# Side-chain changes in a nanobody designed against a plasmid stabilization system protein

The target was a plasmid stabilization system protein from Eubacteriales.

Target sequence: MYQVDISPSANHILNMYTDFCVRDNGMECALRLLDSYDEKISFLEMQPKIGCSRLKYIPDKYRVLNFWPHLWFVFQIYEDSQVVKIEYIIDDRQNYGPFLR

Starting nanobody, numbered sequentially along the chain: QVQLVESGGGLVQAGGSLRLSCVVSGSVKDVRFGGWYRQAPGKQRELVAAIIGGKGTKYVDSVKGRFTISKDNAKKTVYLQMNSLKPEDTADYFCNLRVGQWHPFNVWGQGTQVTVSS

Co-folded model of the target and the binder:
């Protein structure tokens, strides 16, 4: 079972999209977003290597996992420490490739 | 283990104010949702106020303009400022938090009693 850590920048993006949900669709949208986030965190704790995709402009060292429409975890797996590190959350409607390292 | 510590309840006269605090005890990284609920004798627990994300809030109609929910992420604390209290606000108040990204649970406090005398 892996420990899943979220970077400060990814956490900020999560909060920002949660706020967009409240603004545009109400509190229940935001709660559903957090439920989907929590579900996929649980998936990464158990099976971080399964079902992963690649997106354009994402460096090969990262794995991605969709957790909400257009929103993806960008993460790495550290087997020695049994840690999954979510480095970024990205919106696939934007071009992030040049900025990810 | 993760525990919620609720404080700020008590006896107050109508028109008075109380501030409830809910702080996470233990090792948690984030508070993503905070809600205050209340339960009067013989009634079901009802949502009073909720805060989510950076600034999203919701209140039950009977407390709008009188109660304010807020969150301090650095302190892992959710507050409920209760002004202009009425006897019908008398209830046990419970904090519910959604914390952490590795073990996302609904965590509930033990409750704190608020009694508003006329």
């Amino acid at each position: 079972m892996y420990q899943v850590d979220i970077s400060p920048s990814a956490n900020h993006i999560l909060n920002m999209y949660t706020d967009f949900c409240v603004r545009d669709n109400g509190m229940e949208c935001a709660l559903r977003l957090l439920d989907s986030y929590d579900e996929k965190i649980s998936f990464l704790e158990m099976q971080p290597k399964i079902g992963c995709s690649r997106l354009k402009y994402i460096p090969d060292k990262y794995r991605v996992l969709n957790f909400w429409p257009h929103l993806w975890f960008v993460f790495q797996i550290y087997e020695d420490s049994q840690v999954v590190k979510i480095e970024y959350i990205i919106d696939d409607r934007q071009n992030y490739g040049p900025f990810l390292r | 283990q993760v525990q919620l510590v609720e404080s700020g309840g008590g006896l107050v006269q109508a028109g008075g104010s109380l501030r409830l605090s809910c702080v996470v005890s233990g090792s948690v990284k984030d508070v993503r949702f905070g809600g205050w609920y209340r339960q009067a004798p013989g009634k079901q627990r009802e949502l009073v106020a909720a805060i989510i994300g950076g600034k999203g809030t919701k209140y039950v109609d009977s407390v709008k303009g009188r109660f304010t929910i807020s969150k301090d992420n650095a302190k892992k604390t959710v507050y409920l400022q209760m002004n202009s209290l009425k006897p019908e606000d008398t209830a046990d108040y419970f904090c519910n938090l959604r914390v952490g990204q590795w073990h996302p649970f609904n965590v509930w406090g033990q409750g704190t009693q608020v009694t508003v005398s006329s």

All structures and effects on binding described here were computed, and none was measured.

Round 1. The binder was changed from G to R at position 54, in CDR2, and was predicted to bind worse. G54 had made a backbone hydrogen bond to target D19, whereas the variant could not be placed on the target with confidence. Arginine might seem a natural partner for aspartate, but glycine allows backbone shapes that other residues resist, and the loop may have needed that freedom. The starting design remained the current lead.

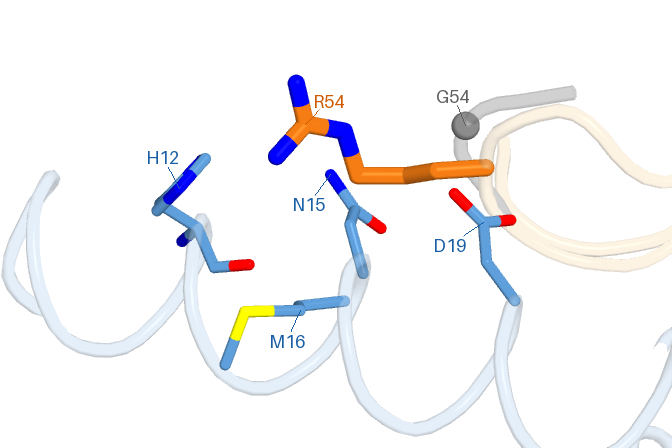
G to R at position 54, overlaid on the earlier pose near target H12, N15, M16 and D19, with the old side chain gray, the new one orange and target residues blue. In every panel, a dashed line is a polar contact in that particular model; the description keeps to bonds found in a majority of the models.

Round 2. Changing R to L at position 98, in CDR3, gave a poorer predicted binder. R98 had formed a salt bridge with target D35. Leucine is shorter and uncharged, so it could not replace that pairing, a likely reason why no reliable pose emerged. The change was dropped.

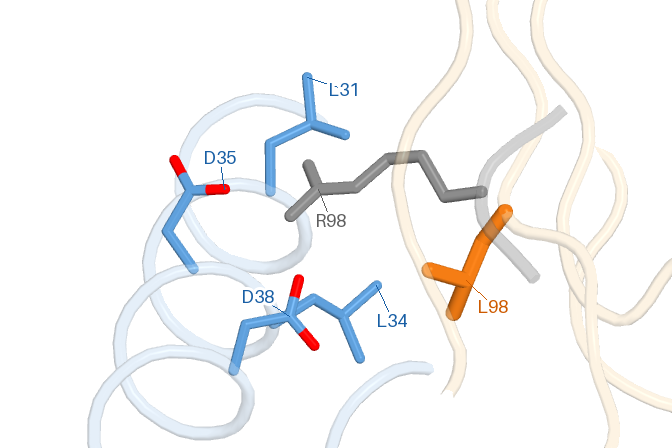
R to L at position 98, with target L31, L34, D35 and D38.

Round 3. R to Y at position 32, in CDR1, together with G to I at position 54, was computed to be unfavorable. Binder R32 had hydrogen-bonded to target N11 and Y37 while lying against L14, L34 and Y37, a dual role suited to a long carbon chain with a polar tip. The variant's placement was uncertain. A rigid ring at 32 or a branched side chain at 54 could have been responsible, and neither was kept.

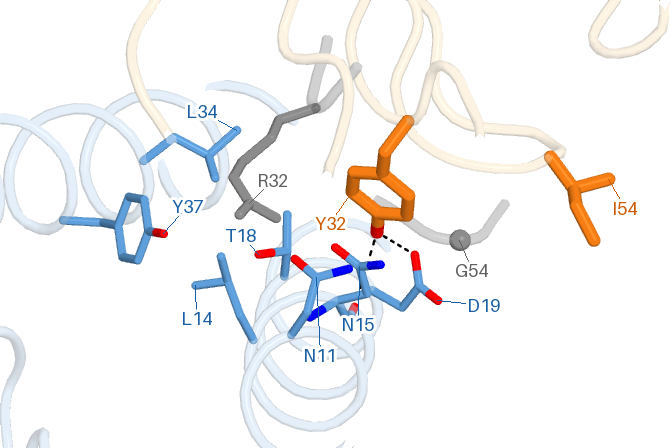
R to Y at position 32 and G to I at position 54, with target N11, L14, N15, T18, D19, L34 and Y37.

Round 4. With F to I at position 33, in CDR1, the binder was predicted to bind worse. F33 had rested against target L31, but the isoleucine variant had no dependable pose. Both side chains are hydrophobic, which suggested that the size or flat shape of the ring also mattered. F33 stayed.

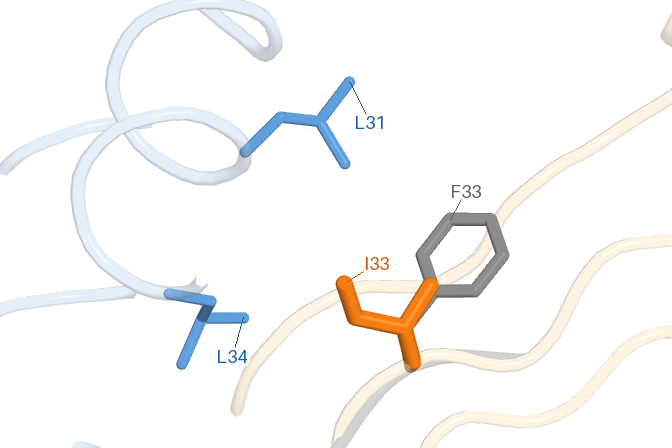
F to I at position 33, beside target L31 and L34.

Round 5. The next variant combined R to P at position 32 with F to I at position 33 and was a poorer predicted binder. Its docking was too uncertain to assign contacts. Proline restricts the backbone and lacks the polar tip with which R32 had reached target N11 and Y37. Since isoleucine at 33 had already fared poorly alone, the cost of proline could not be separated out. Both changes were discarded.

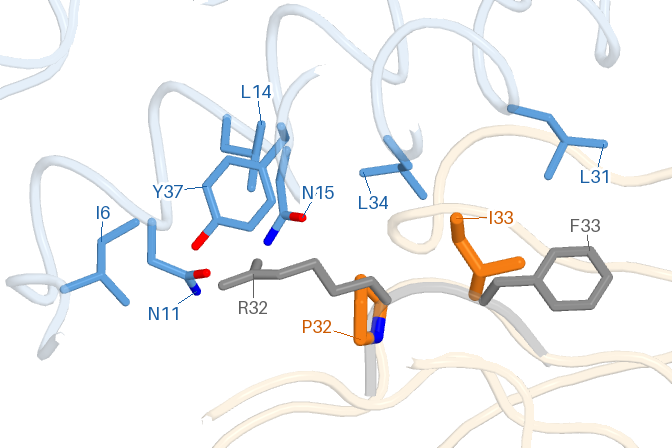
R to P at position 32 and F to I at position 33, overlaid on the earlier pose near target N11, L14, L31, L34 and Y37.

Round 6. F to W at position 33 was computed to be unfavorable. The phenylalanine contact with target L31 gave way to a complex with no well-defined arrangement. Tryptophan is aromatic too, but its double ring may have been too bulky. Taken with round 4, this pointed to a site with a narrow preference for shape, and F33 was retained.

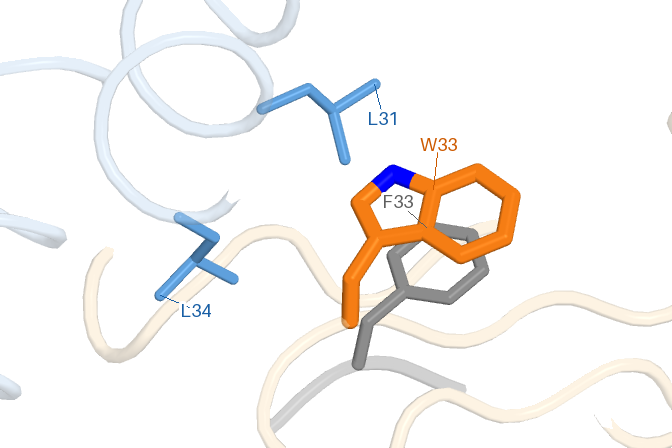
F to W at position 33, overlaid on the earlier pose beside target L31 and L34.

Round 7. R to F at position 32 and W to R at position 102, in CDR3, left predicted binding about the same. The binder shifted on the target, and F32 lay against target N15, T18 and D19, away from the former partners of R32. W102 had only grazed the target, whereas R102 formed a salt bridge with target D5 and a backbone-to-backbone hydrogen bond with I6. Binder I52 exchanged target A30, L31 and L34 for V22, while binder R98 and H103 picked up target L34 and I6, respectively. Gains and losses may have cancelled, and the current lead was unchanged.

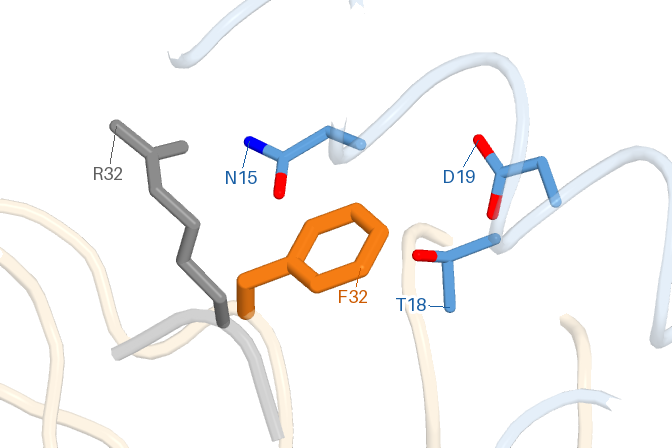
R to F at position 32, with the old binder overlaid on the new pose near target N15, T18 and D19.

Round 8. A binder carrying R to T at position 32 and R to M at position 98 was predicted to bind worse. No trustworthy pose was found. Threonine is polar but probably too short to span target N11 and Y37, and methionine is long but has no charge to offer target D35. Either loss could have contributed, and both arginines stayed.

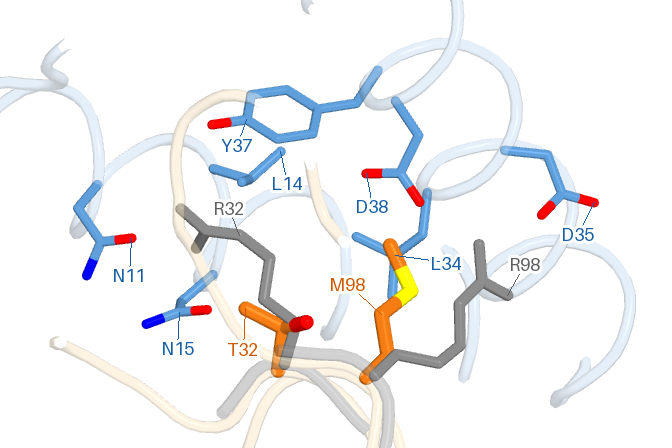
R to T at position 32 and R to M at position 98, overlaid on the earlier pose near target N11, L14, L34, D35 and Y37.

Round 9. Pairing G to R at position 53, in CDR2, with R to L at position 98 produced a poorer predicted binder. G53 had sat at the edge of contact with target N15, T18 and D19, and the variant's position on the target was unresolved. Leucine again removed the charge facing target D35, so the result said little about arginine at 53. The pair was set aside.

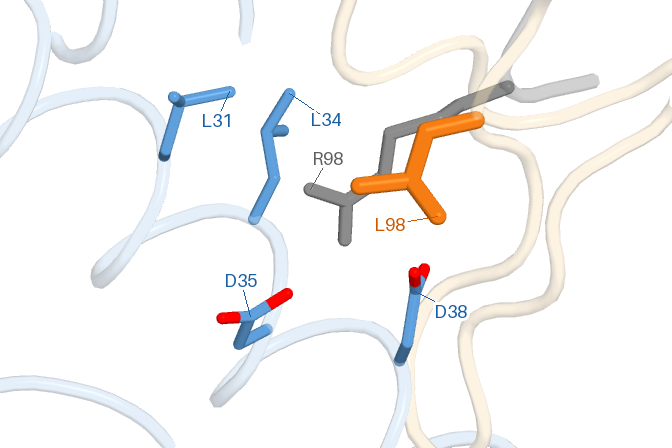
R to L at position 98, overlaid on the earlier pose near target L31, L34, D35 and D38.

Round 10. D to S at position 30, in CDR1, made little difference to predicted binding. Binder D30 had hydrogen-bonded to target N11, and the shorter serine kept no consistent contact. That bond evidently contributed little, perhaps because water could satisfy the same groups. The starting design was still the current lead.

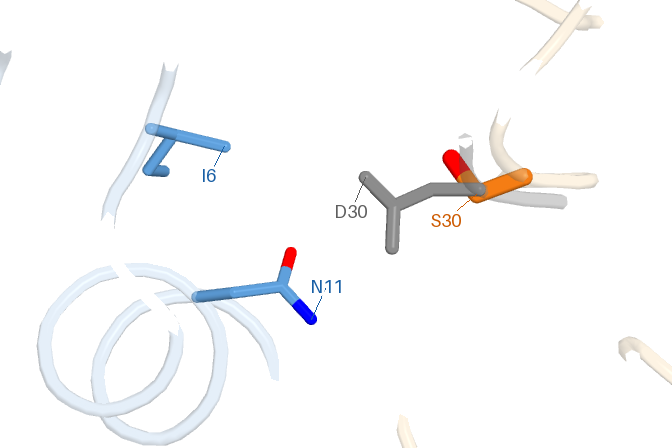
D to S at position 30, near target I6 and N11.

Round 11. With G to N at position 53 and P to I at position 104, in CDR3, the design was predicted to bind far better. Where glycine had hardly touched, N53 lay against target N15 and hydrogen-bonded to its backbone and to T18 and D19. Its amide, both donor and acceptor, suited this polar stretch of helix. P104 had leaned on target D38, whereas I104 packed against L34 and Y37 and made a backbone hydrogen bond to D38, plausibly through the NH group that proline lacks. Binder R32 left target L14 and Y37 and bonded to N15, while binder F33 and I52 reached target M27 and V22, respectively. The gain could not be divided between the changes, and both entered the new current lead.

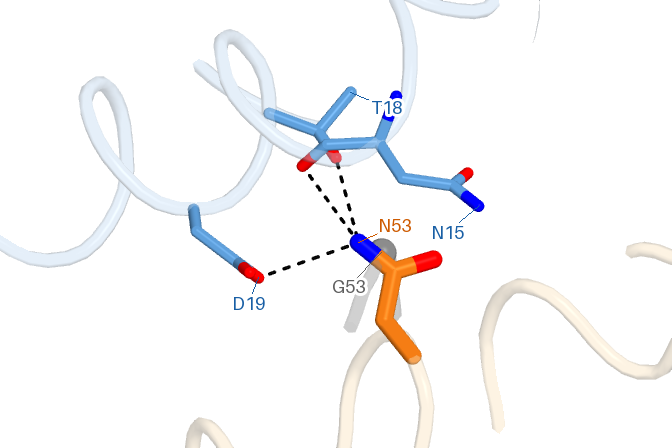
G to N at position 53, with target N15, T18 and D19.

Round 12. R to I at position 98 made the design a much poorer predicted binder. In the current lead, R98 packed against target L31, hydrogen-bonded to its backbone and formed the salt bridge with D35. Isoleucine could offer only nonpolar contact, and the variant lacked a credible pose. As in round 2, the site appeared to favor arginine's reach and charge, so R98 was kept.

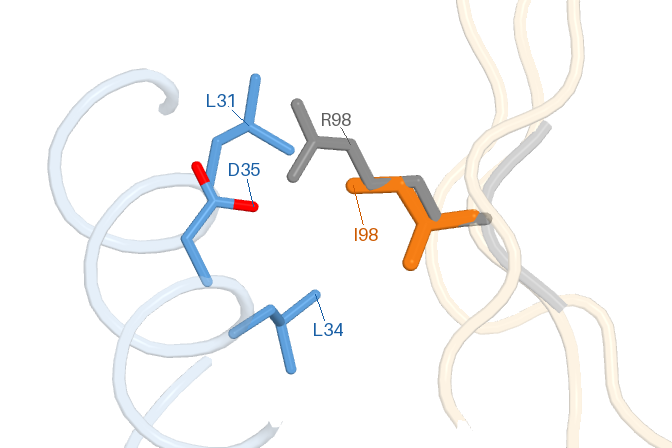
R to I at position 98, overlaid on the earlier pose near target L31, L34 and D35.

Round 13. W to R at position 102, this time alone, was computed to be favorable. The backbone hydrogen bond from this position to target Y37 survived, and arginine added packing against V4 and D5 and a salt bridge with D5. Binder H103 also gained contact with target D38. A flexible, positive side chain apparently suited the target's acid-bearing N-terminal strand better than the indole ring had. This variant became the current lead.

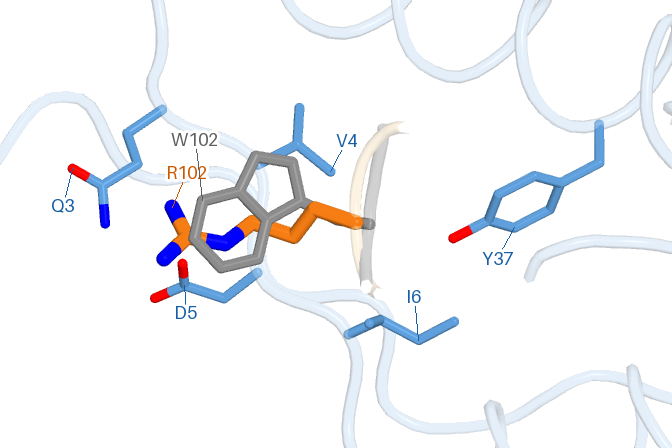
W to R at position 102, with target Q3, V4, D5, I6 and Y37.

Round 14. The combination of R to V at position 32 and R to L at position 98 was predicted to bind far worse. V32 still touched target L34 but lost arginine's hydrogen bonds to N11 and N15. L98 only brushed target L31 and L34, with no salt bridge to D35, and binder I104 also lost its contact with target L34. Nonpolar contact seemed a poor substitute for the polar interactions, although the share of each change was unknown. Neither was carried forward.

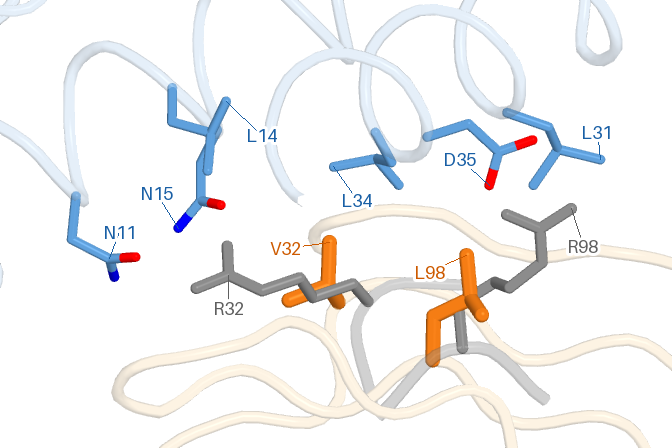
R to V at position 32 and R to L at position 98, with target N11, L14, N15, L31, L34 and D35.

Round 15. After I to V at position 52, in CDR2, and N to M at position 53, predicted binding was essentially unchanged. V52 preserved the packing against target V22 and M27 and added T18. M53 still rested on target N15 but gave up the asparagine hydrogen bonds, and binder H103 lost contact with target D38. Either those bonds were worth less than they appeared or valine compensated for them. The current lead stood.

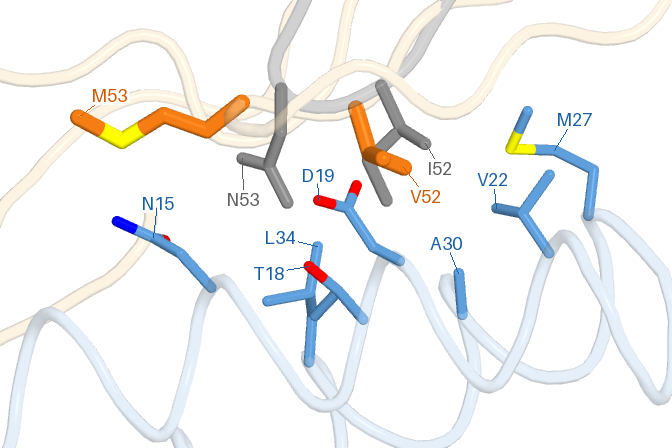
I to V at position 52 and N to M at position 53, with target N15, T18, D19, V22 and M27.

Round 16. I to T at position 52 and G to V at position 56, both in CDR2, yielded a better predicted binder. I52 had packed against target V22 and M27, whereas T52 lay against T18, D19 and V22 and hydrogen-bonded to D19. Threonine's methyl and hydroxyl groups matched this mixed surface. V56 covered target D19, V22 and R23, where glycine had made only glancing contact with V22 and M27. Binder F33 gained target V22 and A30, and binder R32 regained target L14, although binder N53 lost its bonds to target D19 and the N15 backbone. The changes were not tested separately, and both passed into the current lead.

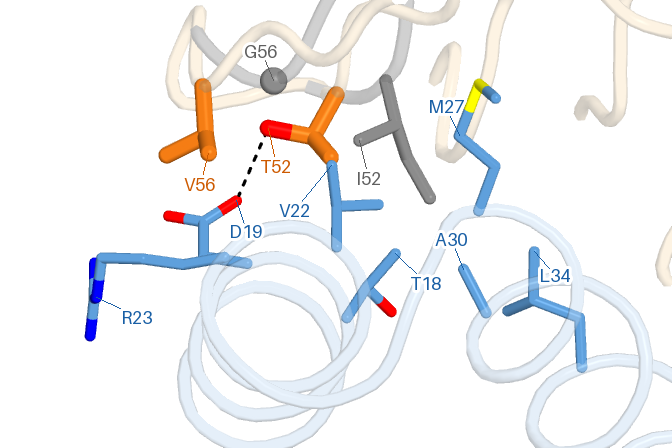
I to T at position 52 and G to V at position 56, with target T18, D19, V22, R23 and M27.

Round 17. F to G at position 33 was computed to be strongly unfavorable. The ring had packed against target V22, A30 and L31, while glycine scarcely reached M27. Contacts also disappeared between binder R32 and target L14, binder T52 and target T18, and binder N53 and target N15. Phenylalanine therefore seemed both to cover a hydrophobic patch and to support neighboring residues, and it was retained.

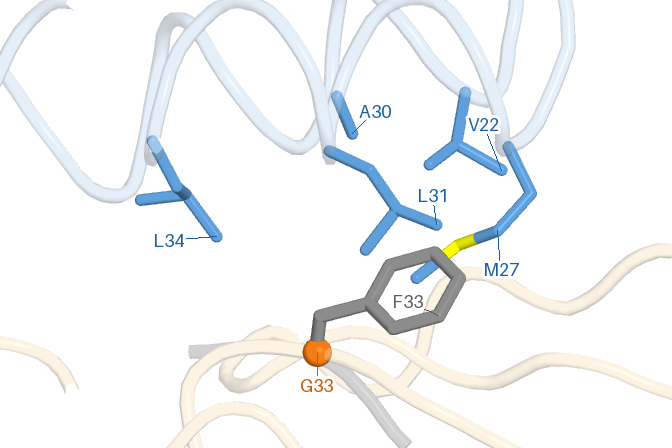
F to G at position 33, with target V22, M27, A30, L31 and L34.

Round 18. The binder was predicted to bind worse with R to A at position 32. Alanine kept the contact with target L34 but lost the packing against L14 and the hydrogen bonds to N11 and N15. Binder I104 also stopped packing against target D38. This single change suggested that the outer part of the arginine side chain contributed in its own right, and R32 stayed.

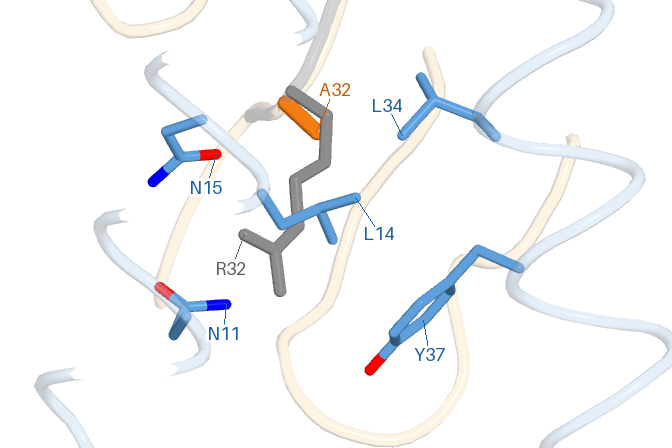
R to A at position 32, with target N11, L14, N15, L34 and Y37.

Round 19. R to I at position 98 with R to D at position 102 was computed to be unfavorable. I98 touched target L34 but lost L31 and the salt bridge with D35. R102 had packed against target V4, although its bridge to D5 was not evident in the current lead. D102 kept the backbone hydrogen bond to target Y37 and bonded to the I6 backbone, but brought a negative charge close to D5. Binder N53 also lost its bond to target N15. The missing bridge and the charge repulsion were both plausible causes, and neither change was kept.

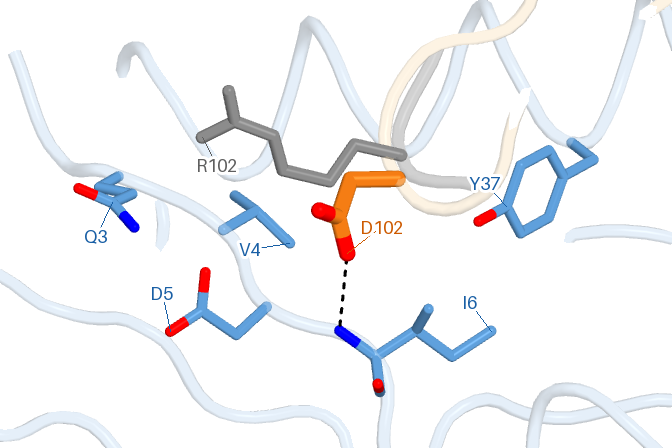
R to D at position 102, with target Q3, V4, D5, I6 and Y37.

The best design was the one from round 16, which had a confidently modelled interface and was predicted to bind far better than the start. It carried I to T at position 52, G to N at position 53, G to V at position 56, W to R at position 102 and P to I at position 104.

Final sequence: QVQLVESGGGLVQAGGSLRLSCVVSGSVKDVRFGGWYRQAPGKQRELVAAITNGKVTKYVDSVKGRFTISKDNAKKTVYLQMNSLKPEDTADYFCNLRVGQRHIFNVWGQGTQVTVSS

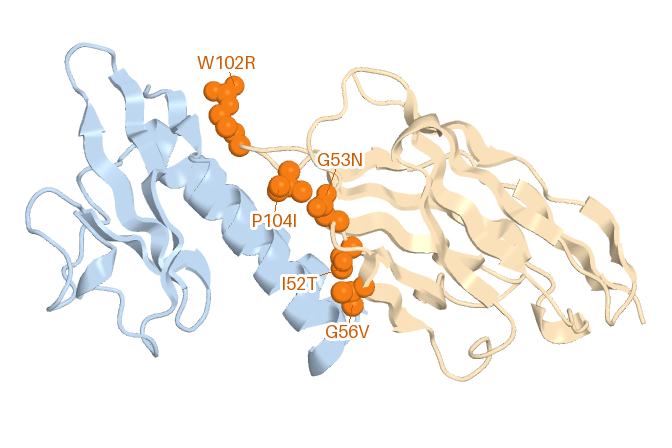
The whole final complex, with the target pale blue, the binder pale orange and the side chains that differ from the start as orange spheres.

Against this target, the predictions favored hydrophobic packing on the helices, bordered by polar and positive groups. They supported phenylalanine at binder position 33 over target V22, A30 and L31, arginine at 98 paired with target D35, and arginine at 32 reaching across target L14 and L34 to N11 and N15. In CDR2, they favored compact side chains along the target helix from N15 to R23: threonine at 52, asparagine at 53 and valine at 56, with some apparent latitude at 52 and 53. In CDR3, they favored arginine at 102 near target V4 and D5, and isoleucine at 104 against target Y37 and D38, beside binder H103, which hydrogen-bonded to target D38 and E45. Of the adopted changes, only that at 102 was supported in isolation, and position 30 appeared tolerant. The predictions argued against uncharged replacements at 98, smaller or larger residues at 33, short side chains at 32, replacing glycine at 54 with a bulky residue and, more tentatively, placing a negative charge near target D5.